Mutating a nanobody against an arsenic resistance transcriptional regulator

The target, an arsenic resistance transcriptional regulator from Alcanivoracaceae: MNLTVTQLCKCLADESRLRLMGLMEKEREICVCDLVEAMDAPQSTVSRHLAQLRQCELVVARREGTWMHYRLNPALPEWAIATIDTLLPPAREQLGITPIDTACC

The starting nanobody binder, numbered sequentially rather than by an antibody scheme: ELQLVESGGGLVQAGGSLTVSCAASGFTISTYLMGWSRQAPGKERELVAYILRKGTTMYEDTVKGRFTISRDNAKNTLYLQMNSLKPEDTAMYYCARRLSRATHSLYWGQGTQVTVSG

This is the structural model for those sequences.
């Protein structure tokens, strides 16, 4: 993986992409359906933002039948993980979001 | 108790239309992800359409543009309007409710048969 600091910053410099990143819990998969519900936006819009995050290698996708799952990319270099871990808490606070709870519905 | 009862299946010619219904009891359909699964002979069951709690709909590519999922919250009933039917759509159609966001396990009813001839 050849992710650069500039590429990471460019990928994170978008409110919608930050919202999606903030909705994901570290080390957990989340269905696109639950991301669409939490974003309160059309599926095509959410899918486009997820594709952008996947293109920057910040997330990975897994298909399970009709379900499409996303998670933070576990192959990210340590510096990128630390950067995201530092940025997401204040981003969540500023955007008024909480990671999706997978315990229910 | 949780129950899902499908109805409205039948025999239809290719190119035709059919609507199947699902009467739900024991829970409120608008508080869960609801959907329609189908299972053709010798094939695995597949979820082909679903509706989110806020009303957003999603479709498998093979039915997109031909099928419409909807619900009537006052009747606690889920619908699947199927247009431009093809022989490949022949299957048992099941109403489905998601049980868990973590595993995406589904509860299904008994199903209603849709057979597309021609």
């Amino acid at each position: 993986m050849n992710l650069t600091v500039t590429q990471l910053c460019k990928c994170l410099a978008d409110e919608s992409r930050l919202r999606l990143m903030g909705l994901m819990e570290k080390e957990r998969e989340i269905c696109v359906c639950d991301l669409v519900e939490a974003m309160d936006a059309p599926q095509s819009t959410v899918s486009r933002h997820l594709a952008q995050l996947r293109q920057c290698e910040l997330v990975v996708a897994r298909r399970e039948g009709t379900w499409m799952h996303y998670r933070l990319n576990p192959a990210l270099p340590e510096w990128a993980i630390a950067t995201i871990d530092t940025l997401l808490p204040p981003a969540r606070e500023q955007l008024g979001i909480t990671p999706i709870d997978t315990a229910c519905c | 108790e949780l129950q899902l009862v499908e109805s409205g299946g039948g025999l239809v010619q290719a190119g035709g239309s059919l609507t199947v219904s699902c009467a739900a009891s024991g829970f409120t359909i608008s508080t869960y992800l609801m959907g329609w699964s189908r299972q053709a002979p010798g094939k695995e069951r597949e979820l082909v359409a679903y509706i989110l709690r806020k009303g957003t709909t999603m479709y498998e590519d093979t039915v997109k543009g031909r099928f419409t999922i909807s619900r009537d919250n006052a009747k606690n009933t889920l619908y699947l309007q199927m247009n431009s039917l093809k022989p490949e759509d022949t299957a048992m159609y099941y109403c489905a409710r998601r049980l868990s966001r973590a595993t995406h396990s589904l509860y299904w009813g008994q199903g209603t048969q849709v057979t597309v001839s021609g």

Every structure and binding outcome described here comes from computational prediction, not from measurement.

1. Would a binder with R to N at position 98 and A to Q at position 102 be preferred over the starting design? No, the start is predicted to bind far better. There, binder R98 forms a salt bridge with target D34, and binder A102 makes a backbone hydrogen bond with target T102. The mutant cannot be placed reliably. Losing the charge pair is a plausible cause, but the two CDR3 mutations cannot be judged separately.

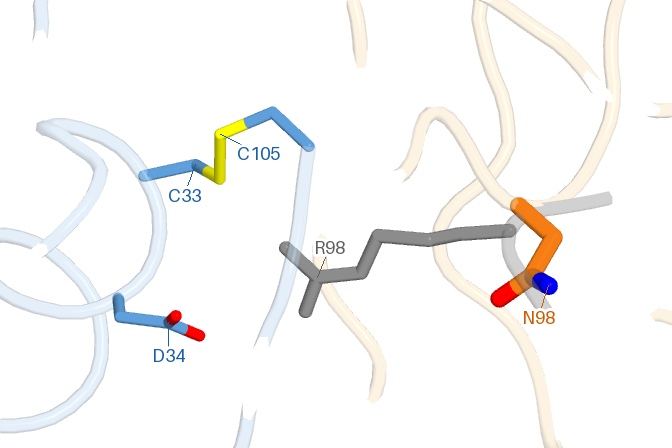
R to N at position 98 beside target C33, D34 and C105, with the old side chain gray, the new one orange and target residues blue. The close-ups each come from a single predicted structure, whose polar contacts are dashed; the discussion ignores those that don't recur across predictions.

2. Is binding up, down or flat after R to H at position 101? Down, in the prediction. Binder R101 forms a salt bridge with target D34 and lies against I100, T102 and C105 in the target's tail. Histidine is shorter and mostly uncharged, so it probably cannot do both jobs, though its modelled position is too uncertain to tell.

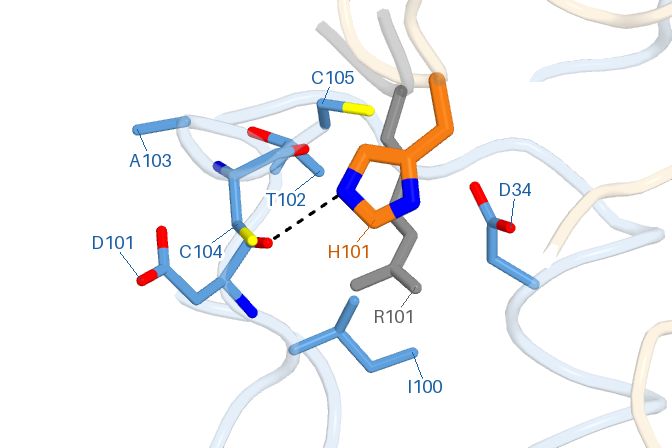
R to H at position 101, with target D34 and I100 through C105.

3. Could T to N at position 56 cost the binder some grip? No, the predicted grip stays about as before. In CDR2, T56 has no consistent partner, whereas N56 touches target V36 and hydrogen-bonds to the backbone of target A41. Some contacts with the target's tail disappear, perhaps offsetting the gain. The start remains the best design so far.

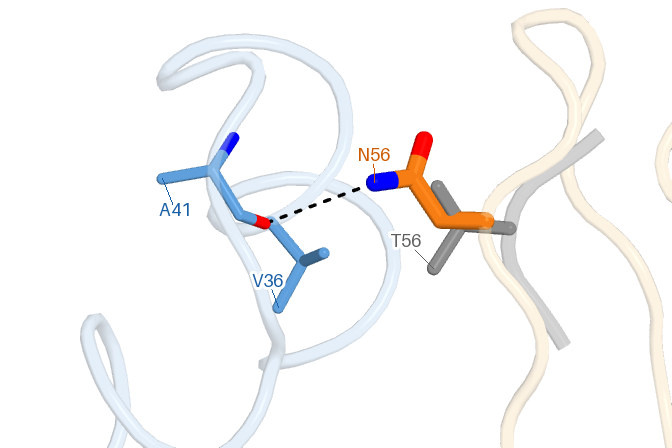
T to N at position 56, with target V36 and A41.

4. Does Y to M at position 50 improve or worsen binding? It improves predicted binding. Both side chains rest against target C33 and W67, but their neighbors adjust: binder M58 now reaches target V32 and W67, and binder L47 gains a backbone hydrogen bond to W67, while a few other contacts are lost. Flexible methionine may let this nonpolar patch fit together better than a rigid ring does. M50 is carried forward.

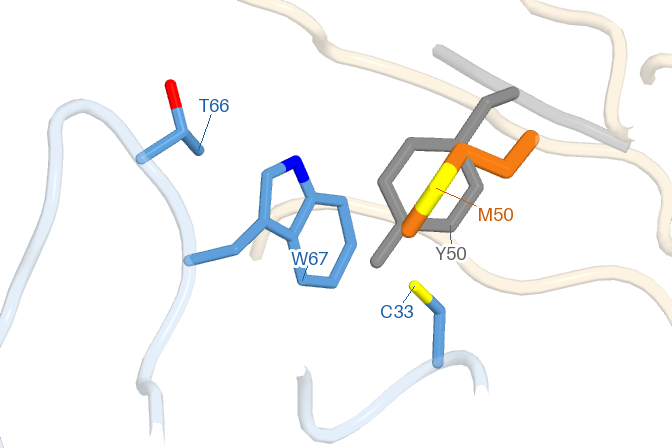
Y to M at position 50, with target C33, T66 and W67.

5. Suppose M to Q at position 58 is introduced: what happens to binding? It is expected to weaken greatly. Binder M58 nestles among target V32, C33, V36, Q43 and W67. Glutamine hydrogen-bonds to the C33 backbone but keeps only the C33 and W67 packing, and the binder shifts. A polar amide seems a poor match for this largely hydrophobic surface.

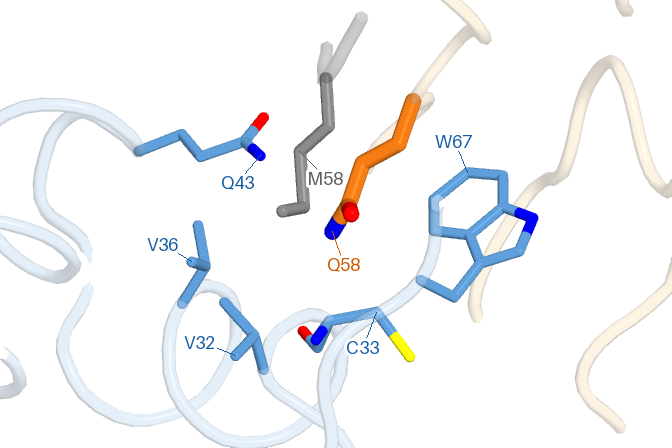
M to Q at position 58, with target V32, C33, V36, Q43 and W67.

6. With M to G at position 50, would the binder hold on more firmly? No, less firmly, by prediction. Glycine gives up methionine's packing against target C33 and only grazes W67, and binder L47 loses its hydrogen bond to W67. Removing the side chain probably leaves this patch underfilled.

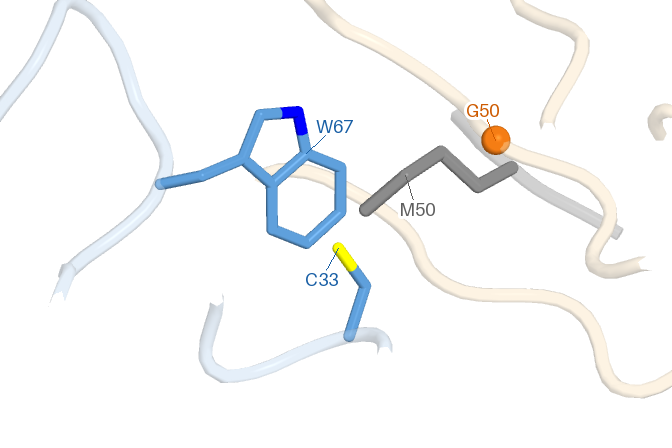
M to G at position 50, with target C33 and W67.

7. Would T to K at position 56 with M to L at position 58 be preferred over the best design so far? No, the pair is predicted to bind far worse. Binder K56 engages target V36 and the A41 backbone, which threonine only brushes, but L58 lacks methionine's contact with target V32. Branched leucine may fit less well, although either mutation could be responsible.

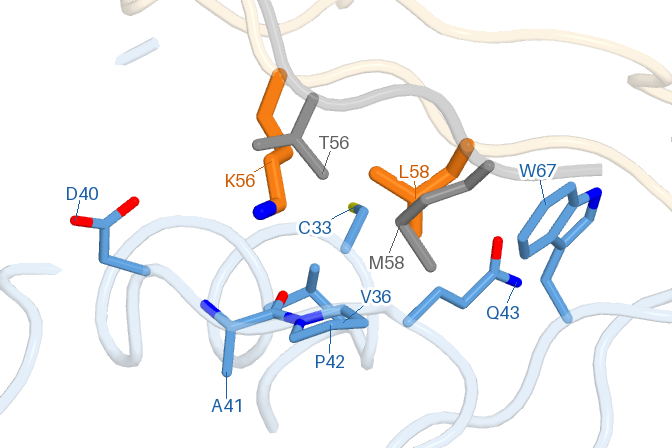
T to K at position 56 and M to L at position 58, with target C33, V36, A41, Q43 and W67.

8. Is binding up, down or flat after R to K at position 53 and T to N at position 56? Sharply up, as computed. Binder K53 loses arginine's salt bridge to target E37 but keeps the packing and backbone hydrogen bond. Binder N56 now hydrogen-bonds to target D40, and binder K54 gains contacts with E37 and D40. The loop may sit better along this acidic edge. N56 alone is neutral in design 3, on a different background, so neither mutation earns sole credit. Both are carried forward with M50.

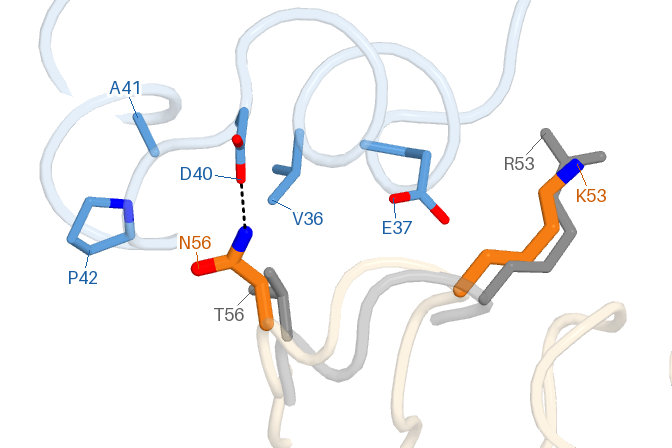
R to K at position 53 and T to N at position 56, with target V36, E37, D40 and A41.

9. Could L to I at position 52 and Y to R at position 59 cost the binder some grip? Yes, the modelled grip loosens greatly. Binder L52 touches target V36 and E37, while I52 keeps only E37. Binder R59 lacks tyrosine's backbone hydrogen bond to target Q43, and binder K53 lets go of E37. Either mutation might unsettle CDR2.

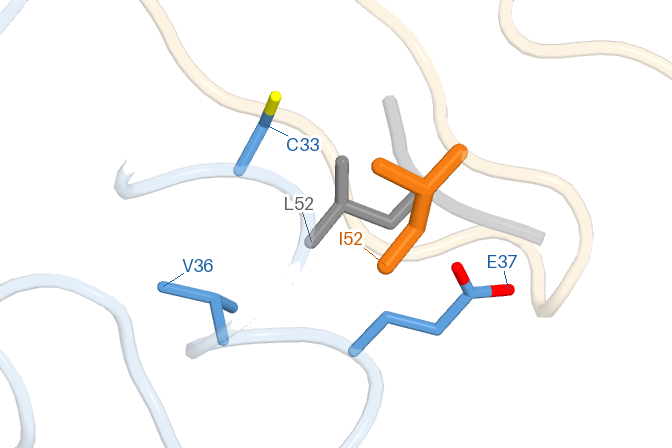
L to I at position 52, with target C33, V36 and E37.

10. Does Y to F at position 59 improve or worsen binding? Neither; the prediction looks neutral. Binder F59 keeps the backbone hydrogen bond to target Q43, suggesting that the tyrosine hydroxyl is dispensable. The best design so far retains Y59.

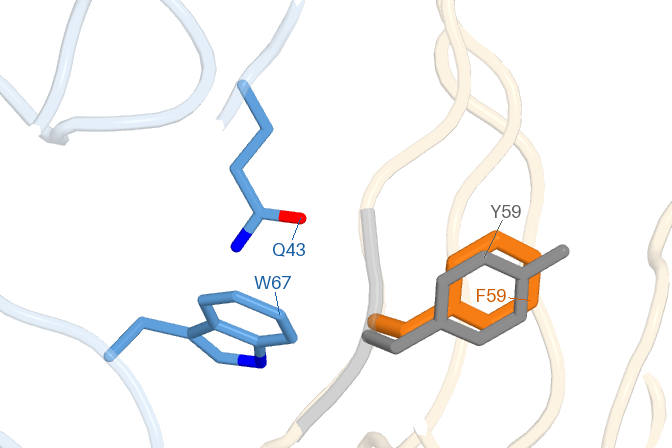
Y to F at position 59, with target Q43 and W67.

11. Suppose L to S at position 33 and S to T at position 100 are introduced: what happens? Predicted binding weakens severely. In CDR1, L33 leans on target C33, a contact that small, polar serine loses. Binder position 100 only skims the target's tail with either residue. Binder M50 also parts from target W67, and N56 from target D40. Lost hydrophobic packing is a likely cause, though neither mutation is tested alone.

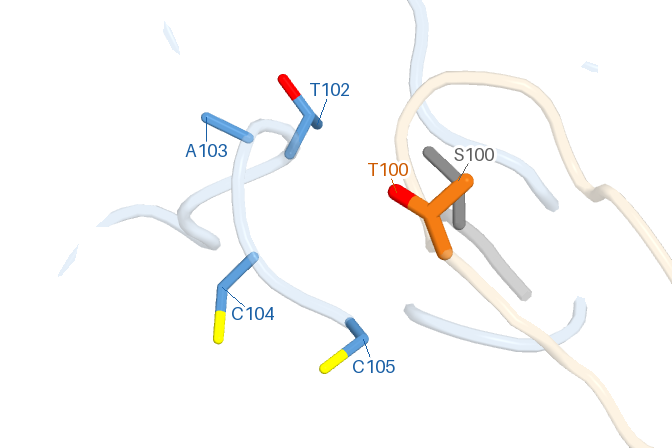
S to T at position 100, with target T102 through C105.

12. With R to M at position 98 and L to Y at position 99, would the binder hold on more firmly? No, its computed hold is far weaker. Uncharged M98 cannot keep the salt bridge to target D34 and finds no steady partner, while binder position 99 stays at the fringe of the target's tail. As in design 1, the lost charge is suspect, but a second mutation clouds the comparison.

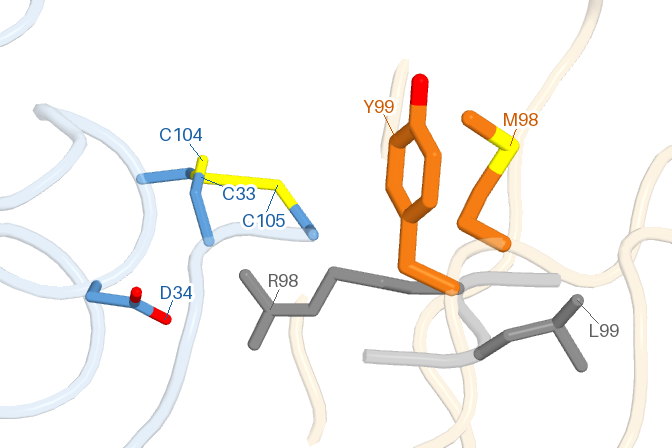
R to M at position 98 and L to Y at position 99, with target C33, D34, C104 and C105.

13. Would R to Y at position 101 be preferred over the best design so far? No, arginine is predicted to bind far better. Binder R101 links target D34 with the target's tail, whereas the tyrosine design yields no trustworthy arrangement. Together with the histidine result, this suggests that a ring cannot replace a long, positively charged side chain here.

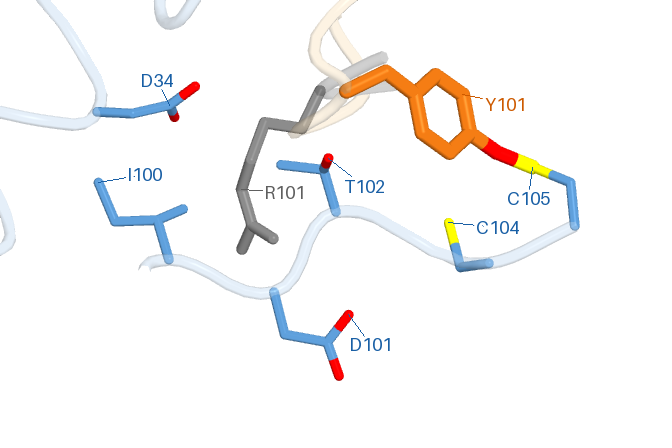
R to Y at position 101, with target D34, I100, D101, T102, C104 and C105.

14. Is binding up, down or flat after M to G at position 58? Steeply down, in the prediction. Of methionine's packing against target V32, C33, V36, Q43 and W67, only a faint touch on W67 survives. Binder L33, L52 and K53 lose contacts too, so M58 appears to anchor the surrounding interface.

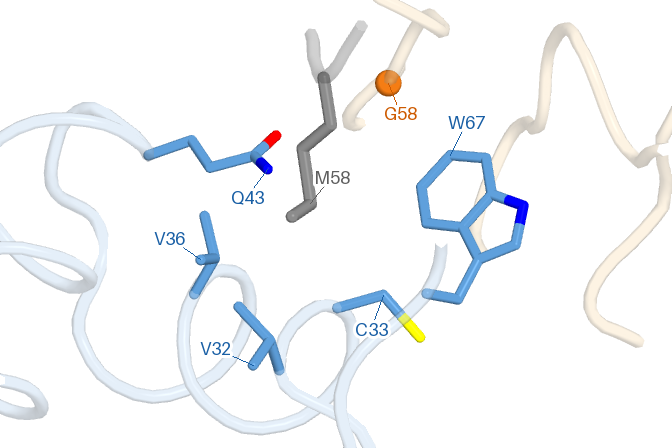
M to G at position 58, with target V32, C33, V36, Q43 and W67.

15. Could K to V at position 53 cost the binder some grip? No, the expected grip is about the same. Valine loses lysine's packing against target E37 but keeps the backbone hydrogen bond, so a positive charge seems unnecessary here. The best design so far retains K53.

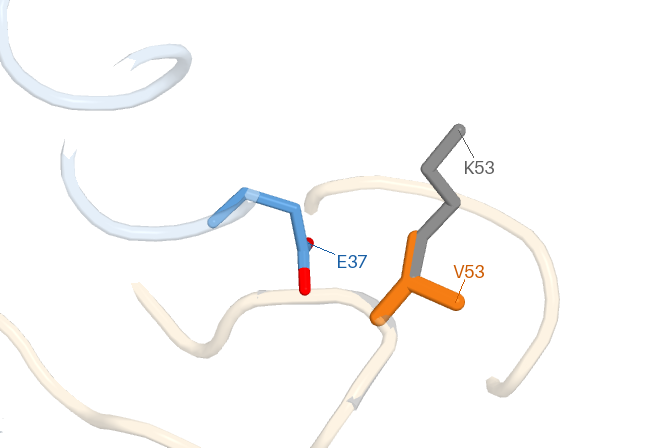
K to V at position 53, with target E37.

16. Does L to Y at position 52 improve or worsen binding? It greatly worsens predicted binding. Binder L52 fits against V36 and E37 on a target helix. A bulky ring may crowd that spot, but there is no dependable placement of the mutant to confirm it.

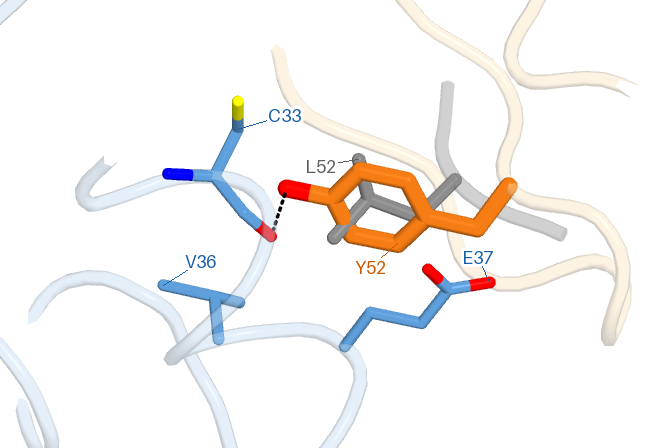
L to Y at position 52, with target C33, V36 and E37.

The best design overall is design 8, which carries Y to M at position 50, R to K at position 53 and T to N at position 56. It is predicted to bind far better than the start, with a confidently modelled interface.

Its sequence: ELQLVESGGGLVQAGGSLTVSCAASGFTISTYLMGWSRQAPGKERELVAMILKKGNTMYEDTVKGRFTISRDNAKNTLYLQMNSLKPEDTAMYYCARRLSRATHSLYWGQGTQVTVSG

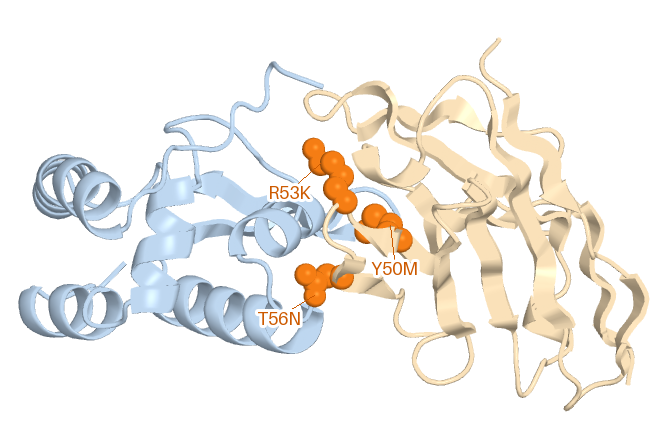
The whole final complex, with the target pale blue, the binder pale orange and side chains that differ from the start as orange spheres.

Against this target, the predictions favor flexible, nonpolar side chains on the patch around target C33, V36 and W67. Methionine does best among the residues tried at binder positions 50 and 58, flanked by L33 and L52. They also favor arginine at binder position 101, and probably 98, facing target D34 and the nearby tail. Along target E37 and D40, they favor hydrogen bonds from the CDR2 backbone and N56. Binder position 53 accepts lysine or valine, and position 59 tyrosine or phenylalanine.

The predictions argue against glycine at binder position 50 or 58, glutamine at 58, tyrosine at 52, and histidine or tyrosine at 101. They suggest preserving the hydrophobic packing and the salt bridges to target D34 first, then adding hydrogen bonds around them.